# Reshaping a minibinder for a GYD domain-containing protein

The target was a GYD domain-containing protein from Acidimicrobiales.

Target sequence: MPKAVMFGKYSTEAWKGAVEQGATARETQVRALFESLGASLDGFYMLPGGDWDFMLMVDVPGADTLAAVKKAVSPTGAVVAQDTRVIMTAAEFDASGSGSYNAPNG

Starting minibinder: MTLEEVFERFENSNEEERQKLAIEFNQQVADDMDRRDKSGEYASMSLARIFEEDRLNAKLSRLLYDSDEEGVREVRKELIEFYSQ

This is the structural model for those sequences.
Amino acid sequence: MPKAVMFGKYSTEAWKGAVEQGATARETQVRALFESLGASLDGFYMLPGGDWDFMLMVDVPGADTLAAVKKAVSPTGAVVAQDTRVIMTAAEFDASGSGSYNAPNG
Amino acid sequence: MTLEEVFERFENSNEEERQKLAIEFNQQVADDMDRRDKSGEYASMSLARIFEEDRLNAKLSRLLYDSDEEGVREVRKELIEFYSQ
């Protein structure tokens, strides 16, 4: 099952809410969301500075999971952009053959 | 909104209007992804292409929100190239 990193950017209002409520409360909400979708949250990180505000480490079984997550969070307006990148360990890279991991399985 | 409408609105908007545009665009991307998933479109696409499209849309949404005019011009070129394939 592939792992992914998901970068997110908050709206100005959502950032203020995260500061007021605490990032731990946001992590709890995000973990519950992923569990409700049949996925697991391996890590939640706030990113001081830069182009993104937070980063998640998650299992992503496929495109249906990506679509479900974006659908669940987008109506709130709290997350204004989210970017997902598939990741693999060095051992996974070696076992898959060097060029084939970046290619589709379909 | 078409991508051309997004770029036109960006050019004709102030920073607050651009933030609203970014939120609207990101919601549209999510709605489109949901529709395309339910219609079976993704079953015929490579995962690499699905994630690359999502990466470019995320980049655009972030740059719209930040009012980054040079970044938006760059991602416009990247999206044109992506859809030419």

Nothing here was measured at the bench; all structures and effects on binding were computed.

## S46E and F51M

We began with two binder swaps, S46E and F51M. S46, in a loop, had no lasting contact with the target, while F51, on helix 3, rested against target L66, T84 and V86.

The prediction hardly moved, so the starting design remained the running best. E46 found no partner either, and M51 traded target L66 for R85, suggesting that a flexible hydrophobic side chain could stand in for the ring.

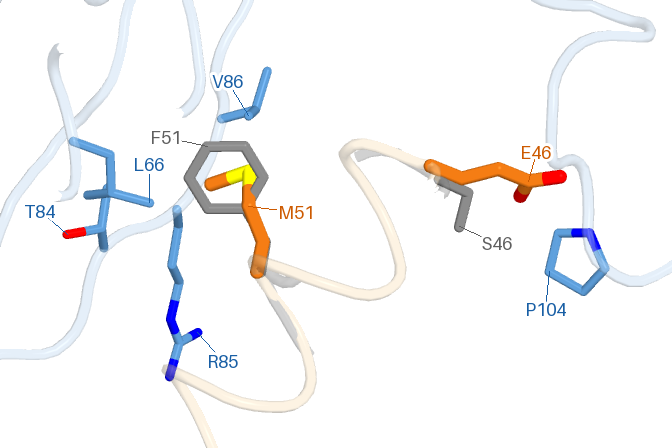
F51M and S46E with target L66, T84, R85 and V86; old side chains are gray, new ones orange and target residues blue. Throughout, dashed lines are the polar contacts of just the one model drawn; some don't hold up in repeat predictions, and the text doesn't count them.

## D54F and R62Y

Next came D54F and R62Y, both on helix 3. D54 formed a salt bridge with target K70, close to the like-charged D83. R62 lay against target K9, D51 and W52, pairing its charge with D51.

This design came out behind in the prediction and was dropped. It could not be placed reliably on the target. Neither ring can form a salt bridge, a plausible cost, though either swap could have been responsible.

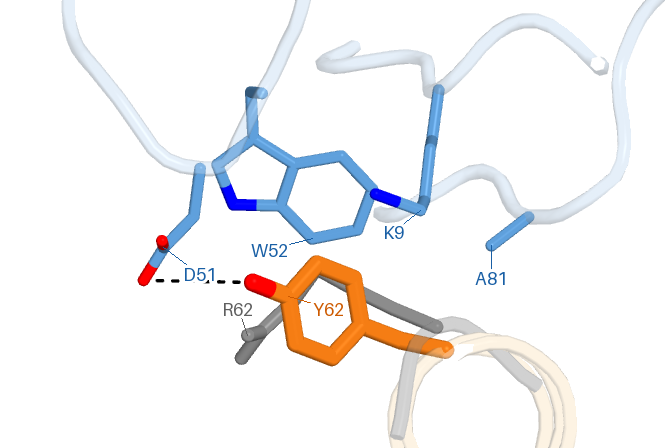
R62Y with target K9, D51, W52 and A81.

## M33D and Y65L

On helix 2, M33 leaned on target L66, A67 and K70. On helix 3, Y65 covered target K9, S11 and V80 and hydrogen-bonded to the backbone of T12.

Together, M33D and Y65L were predicted to destabilize the complex severely, and we kept neither. The binder's position became uncertain. Putting a charge against a largely nonpolar patch and removing the tyrosine's hydrogen bond could both have hurt.

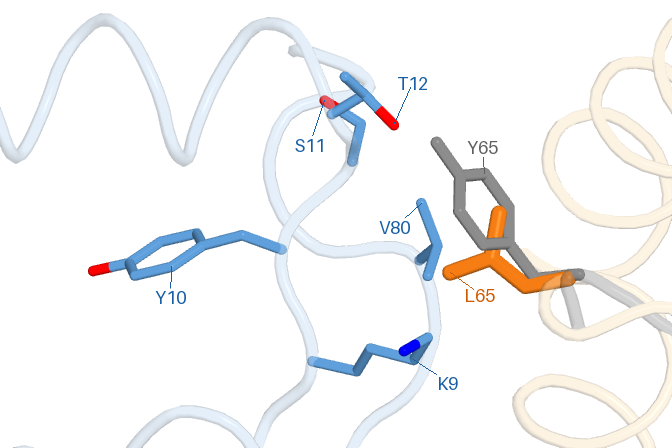
Y65L, laid onto the earlier design's pose, with target K9, Y10, S11, T12 and V80.

## Y42F

The next step, Y42F, removed a hydroxyl from a binder loop residue that only grazed target A63.

That was predicted to boost binding, giving us a new running best. F42 settled against A63, perhaps because a wholly nonpolar ring suits alanine's methyl group better.

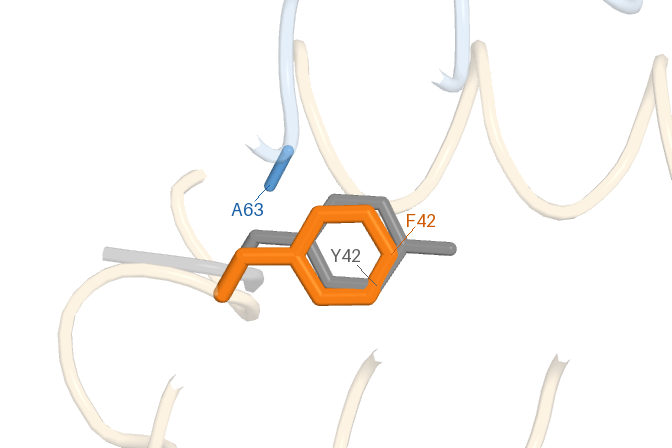
Y42F with target A63.

## I23F and R62Q

Here I23F enlarged a helix 2 residue that touched target V80, while R62Q neutralized the arginine paired with target D51.

The pair came out far behind in the prediction and was discarded. With no dependable arrangement to inspect, crowding at V80 and loss of the salt bridge both remained possible explanations.

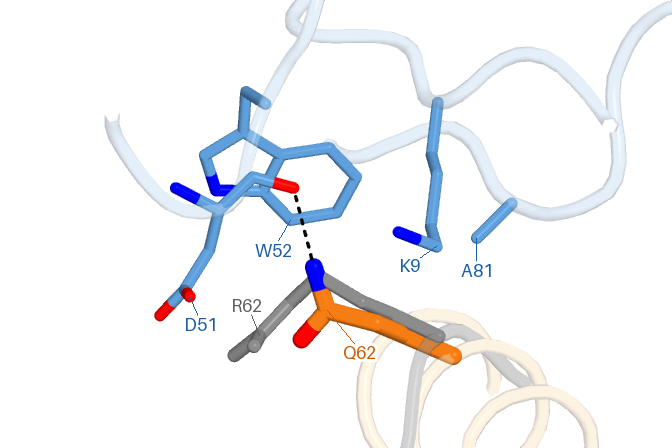
R62Q with target K9, D51, W52 and A81.

## L47Y and F51L

We then returned to helix 3 with L47Y and F51L. L47 had no regular target partner, and F51 sat against target L66, T84 and V86.

This combination was predicted to stabilize the complex and became the running best. Y47 reached target G62, A63 and V86, while L51 kept T84 and V86 but let go of L66. Binder D54 also nestled against target K70. The tyrosine's added coverage probably helped, although the two swaps were not tested separately.

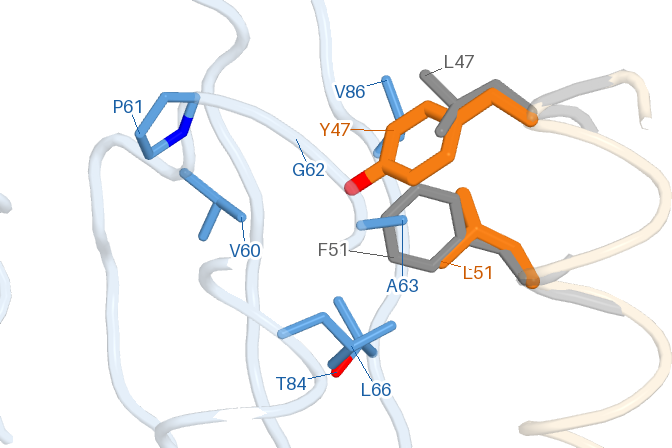
F51L and L47Y with target V60, P61, G62, A63, L66, T84 and V86.

## D37N

Binder D37, on helix 2, sat against another aspartate, target D64. D37N removed the binder's half of that negative pair.

Predicted binding was essentially unchanged, and D37 stayed. N37 hydrogen-bonded to target D64 and touched A67, but binder Y47 lost target A63, so gains and losses may have canceled.

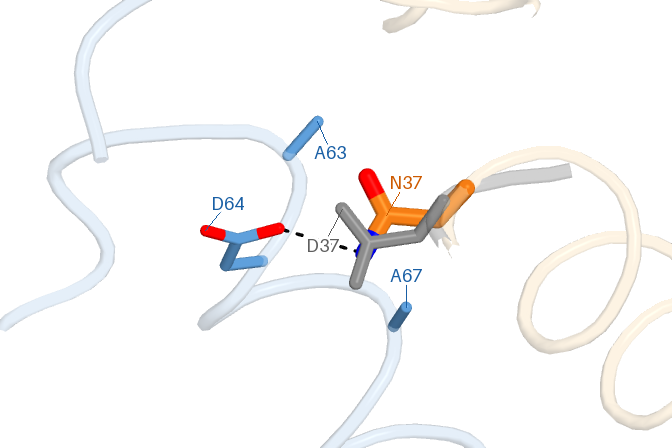
D37N with target A63, D64 and A67.

## A30G

A30G took away the methyl group with which this helix 2 residue met target K70.

The variant drew level in the prediction, leaving the running best in place. G30 just skimmed target K70, K71 and S74. The methyl apparently contributed little.

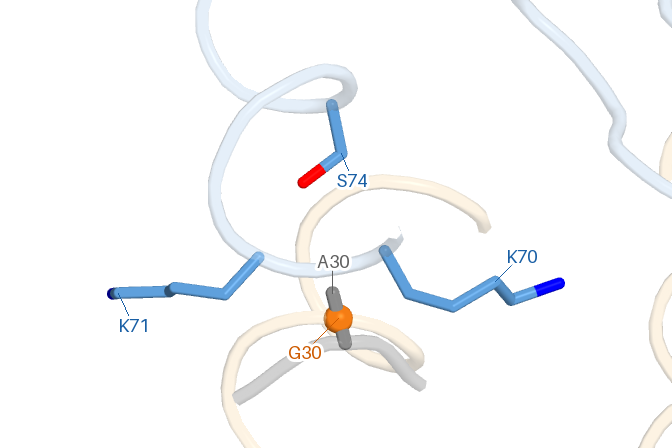
A30G with target K70, K71 and S74.

## L51F and L79M

L51F restored the original ring where leucine touched target T84 and V86. Alongside it, L79M altered a helix 4 residue with no persistent target contact.

These swaps were predicted to diminish binding and were not kept. F51 regained target L66 but lost T84, and M79 stayed off the interface. Binder Y47 lost target G62, and binder D54 sat less snugly against target K70. The ring may have disturbed its neighbors, though L79M cannot be excluded.

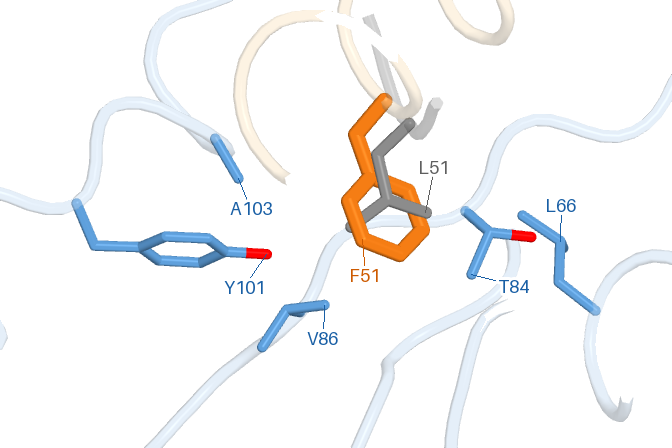
L51F with target L66, T84, V86, Y101 and A103.

## Y65S

Y65S kept a hydroxyl but removed the ring that spanned target K9, S11 and V80 and held the tyrosine's hydroxyl within reach of the T12 backbone.

Predicted binding fell sharply, so the tyrosine stayed. S65 touched only V80. Binder Q19 picked up target S11 and the T12 hydrogen bond, evidently without making up the loss. Serine was probably too short for this site.

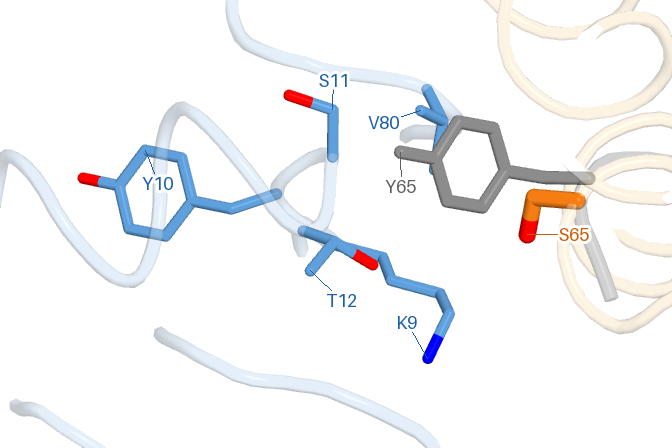
Y65S with target K9, Y10, S11, T12 and V80.

## D37G and D54E

D37G removed the side chain beside target D64, and D54E lengthened the one that formed a salt bridge with target K70.

In the prediction, this step came out behind the running best, which we retained. G37 only brushed D64. E54 left K70, hydrogen-bonded to target T84 and lay against the negative D83. Trading attraction for repulsion was a likely cost, though glycine may also have loosened helix 2.

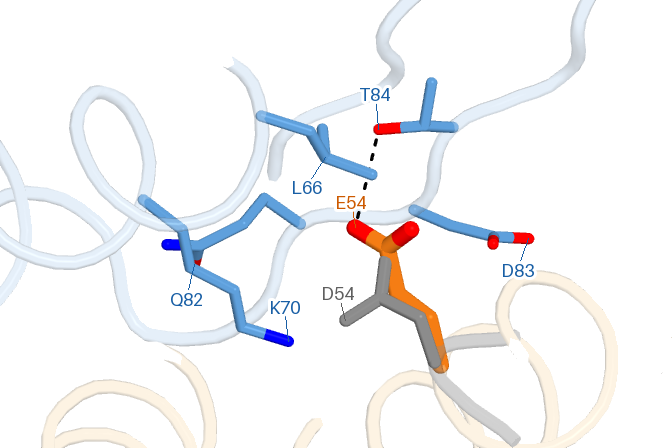
D54E with target L66, K70, Q82, D83 and T84.

## D37H and Y47K

Next, D37H placed a ring beside target D64, while Y47K replaced the ring covering target G62, A63 and V86.

The computed complex was destabilized, and both swaps were set aside. H37 touched target A63 and D64, but K47 found no stable partner. Binder M33, F42 and L51 lost target L66, A63 and V86, respectively, suggesting that this whole nonpolar patch had loosened.

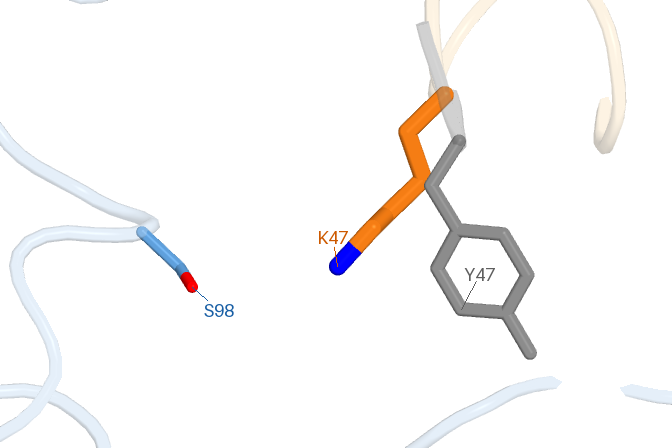
Y47K with target S98, the old binder laid onto the new pose.

## L51M and Y65F

L51M changed the residue resting on target T84 and V86. Y65F kept the ring but removed the hydroxyl bonded to the target's T12 backbone.

A large drop in predicted binding ruled this pair out. M51 added target L66, and F65 still covered target K9, S11 and V80, but the hydrogen bond was gone. Binder Y47 also lost target A63. Since methionine at 51 had seemed harmless earlier, the missing hydroxyl was the likelier cause.

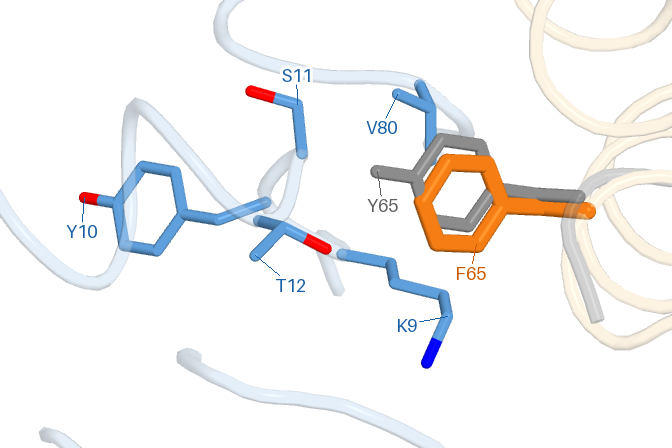
Y65F with target K9, Y10, S11, T12 and V80.

## N26I

On helix 2, N26 hydrogen-bonded to the backbone of target V79 and leaned against V80. N26I made this position nonpolar.

By itself, the swap was predicted to diminish binding greatly, and it was rejected. No trustworthy binding position emerged. Isoleucine cannot make that hydrogen bond, so it may have left a polar backbone group buried without a partner.

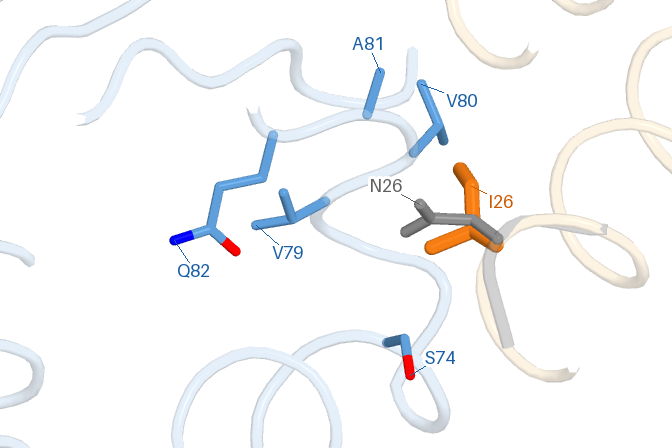
N26I, laid onto the earlier design's pose, with target S74, V79, V80, A81 and Q82.

## R62K

R62K preserved the positive charge of the residue that lay along target K9, D51 and W52 and formed a salt bridge with D51.

Lysine came out behind in the prediction, so arginine remained. K62 kept those neighbors but lost the salt bridge. Charge alone seemed insufficient; arginine's longer reach and broad guanidinium group probably mattered.

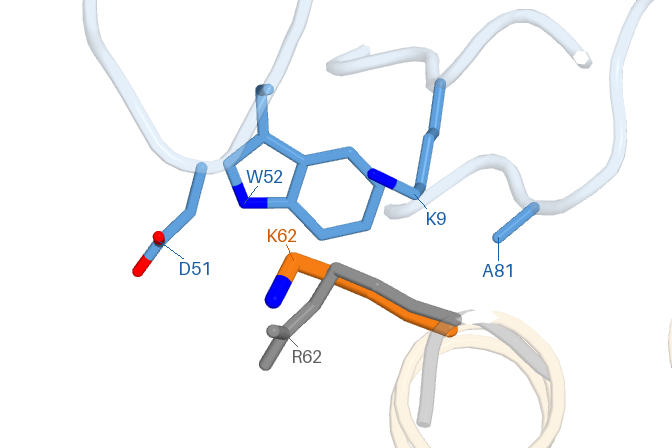
R62K with target K9, D51, W52 and A81.

## D34Q and I50L

D34Q neutralized the helix 2 residue paired with target K71, and I50L reshaped a helix 3 residue touching target A63.

The prediction was for a less stable complex, and the running best stood. Q34 stayed against K71 without the salt bridge, L50 made only glancing contact with A63, and binder Y47 lost target G62. A new hydrogen bond from binder Q27 to the target's P75 backbone apparently did not compensate.

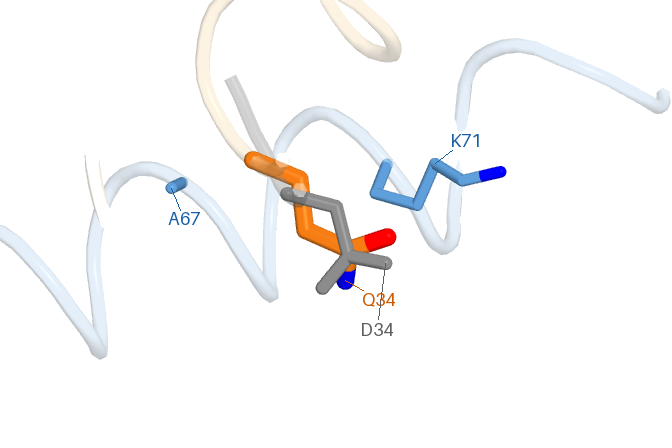
D34Q with target A67 and K71.

## Q27A and D66E

Q27A trimmed a helix 2 side chain lying on target S74 and P75. D66E lengthened the helix 3 acid that formed a salt bridge with target K9.

This design came out ahead in the prediction and took over as the running best. A27 scarcely reached S74 and P75, but binder N26 gained hydrogen bonds to target S74 and the V80 backbone. E66 kept its salt bridge and also lay against K9. Alanine may have made room for N26 while glutamate improved the fit; either or both could explain the gain.

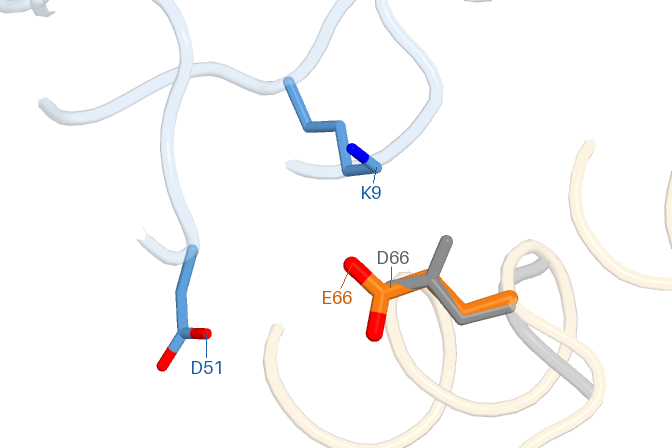
D66E with target K9 and D51.

## A30G and Y47I

A30G again removed the methyl facing target K70, now together with Y47I. In the running best, Y47 rested on target V60 and hydrogen-bonded to the P61 backbone.

Binding was predicted to diminish, and neither swap was carried forward. G30 only skirted target A67, K70, K71 and S74, and I47 made no lasting contact. As A30G had been neutral in an earlier design, losing the tyrosine probably mattered more.

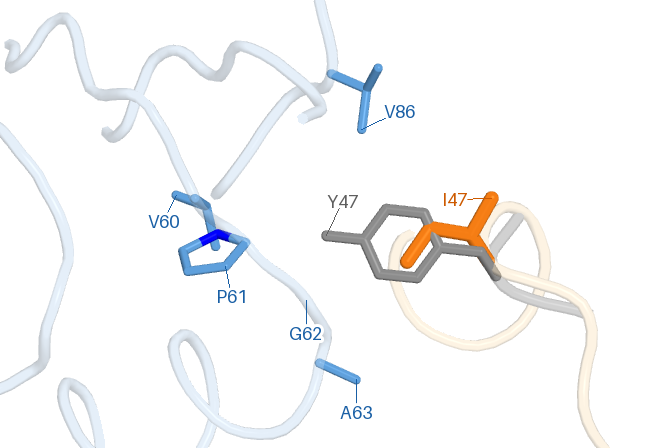
Y47I with target V60, P61, G62, A63 and V86.

## The resulting design

The best design overall carried Q27A, Y42F, L47Y, F51L and D66E. It came out far ahead of the start in the prediction, with a confidently modelled interface.

Final sequence: MTLEEVFERFENSNEEERQKLAIEFNAQVADDMDRRDKSGEFASMSYARILEEDRLNAKLSRLLYESDEEGVREVRKELIEFYSQ

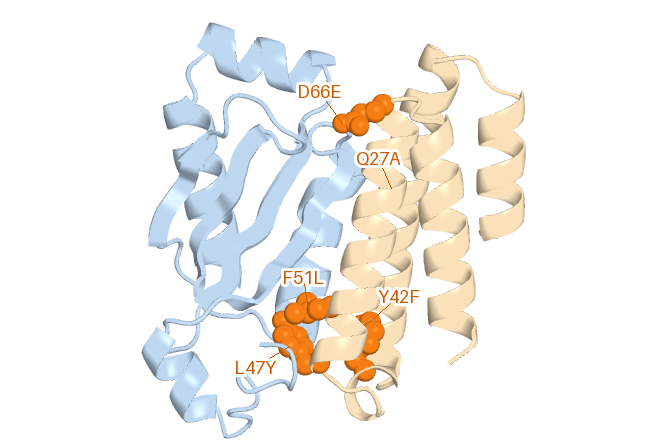
The final complex, with the target pale blue, the binder pale orange and side chains that differ from the start as orange spheres.

## What this target wants from a binder

Above all, the predictions favored side chains that hydrogen-bond to the target's backbone: binder N26 at target V79 and V80, and binder Y65 at target T12. Isoleucine at 26 and serine at 65 were each very costly alone.

They also favored charges with the right reach, most clearly binder R62 for target D51, where lysine fell short. Evidence from paired swaps supported binder D34 for target K71, binder D54 for target K70, and binder E66 for target K9.

Around target V60 to A63, the preferred binder residues were the aromatics F42 and Y47. Paired swaps also pointed to leucine at binder 51 beside target T84, a small residue at 27, and retention of the nonpolar I23 and M33. Binder positions 30 and 37 tolerated glycine and asparagine, respectively, without predicted gain.

On this computed evidence, avoid removing the backbone hydrogen bonds, breaking the salt bridges, pushing an acid toward target D83, or giving up the ring at binder 47.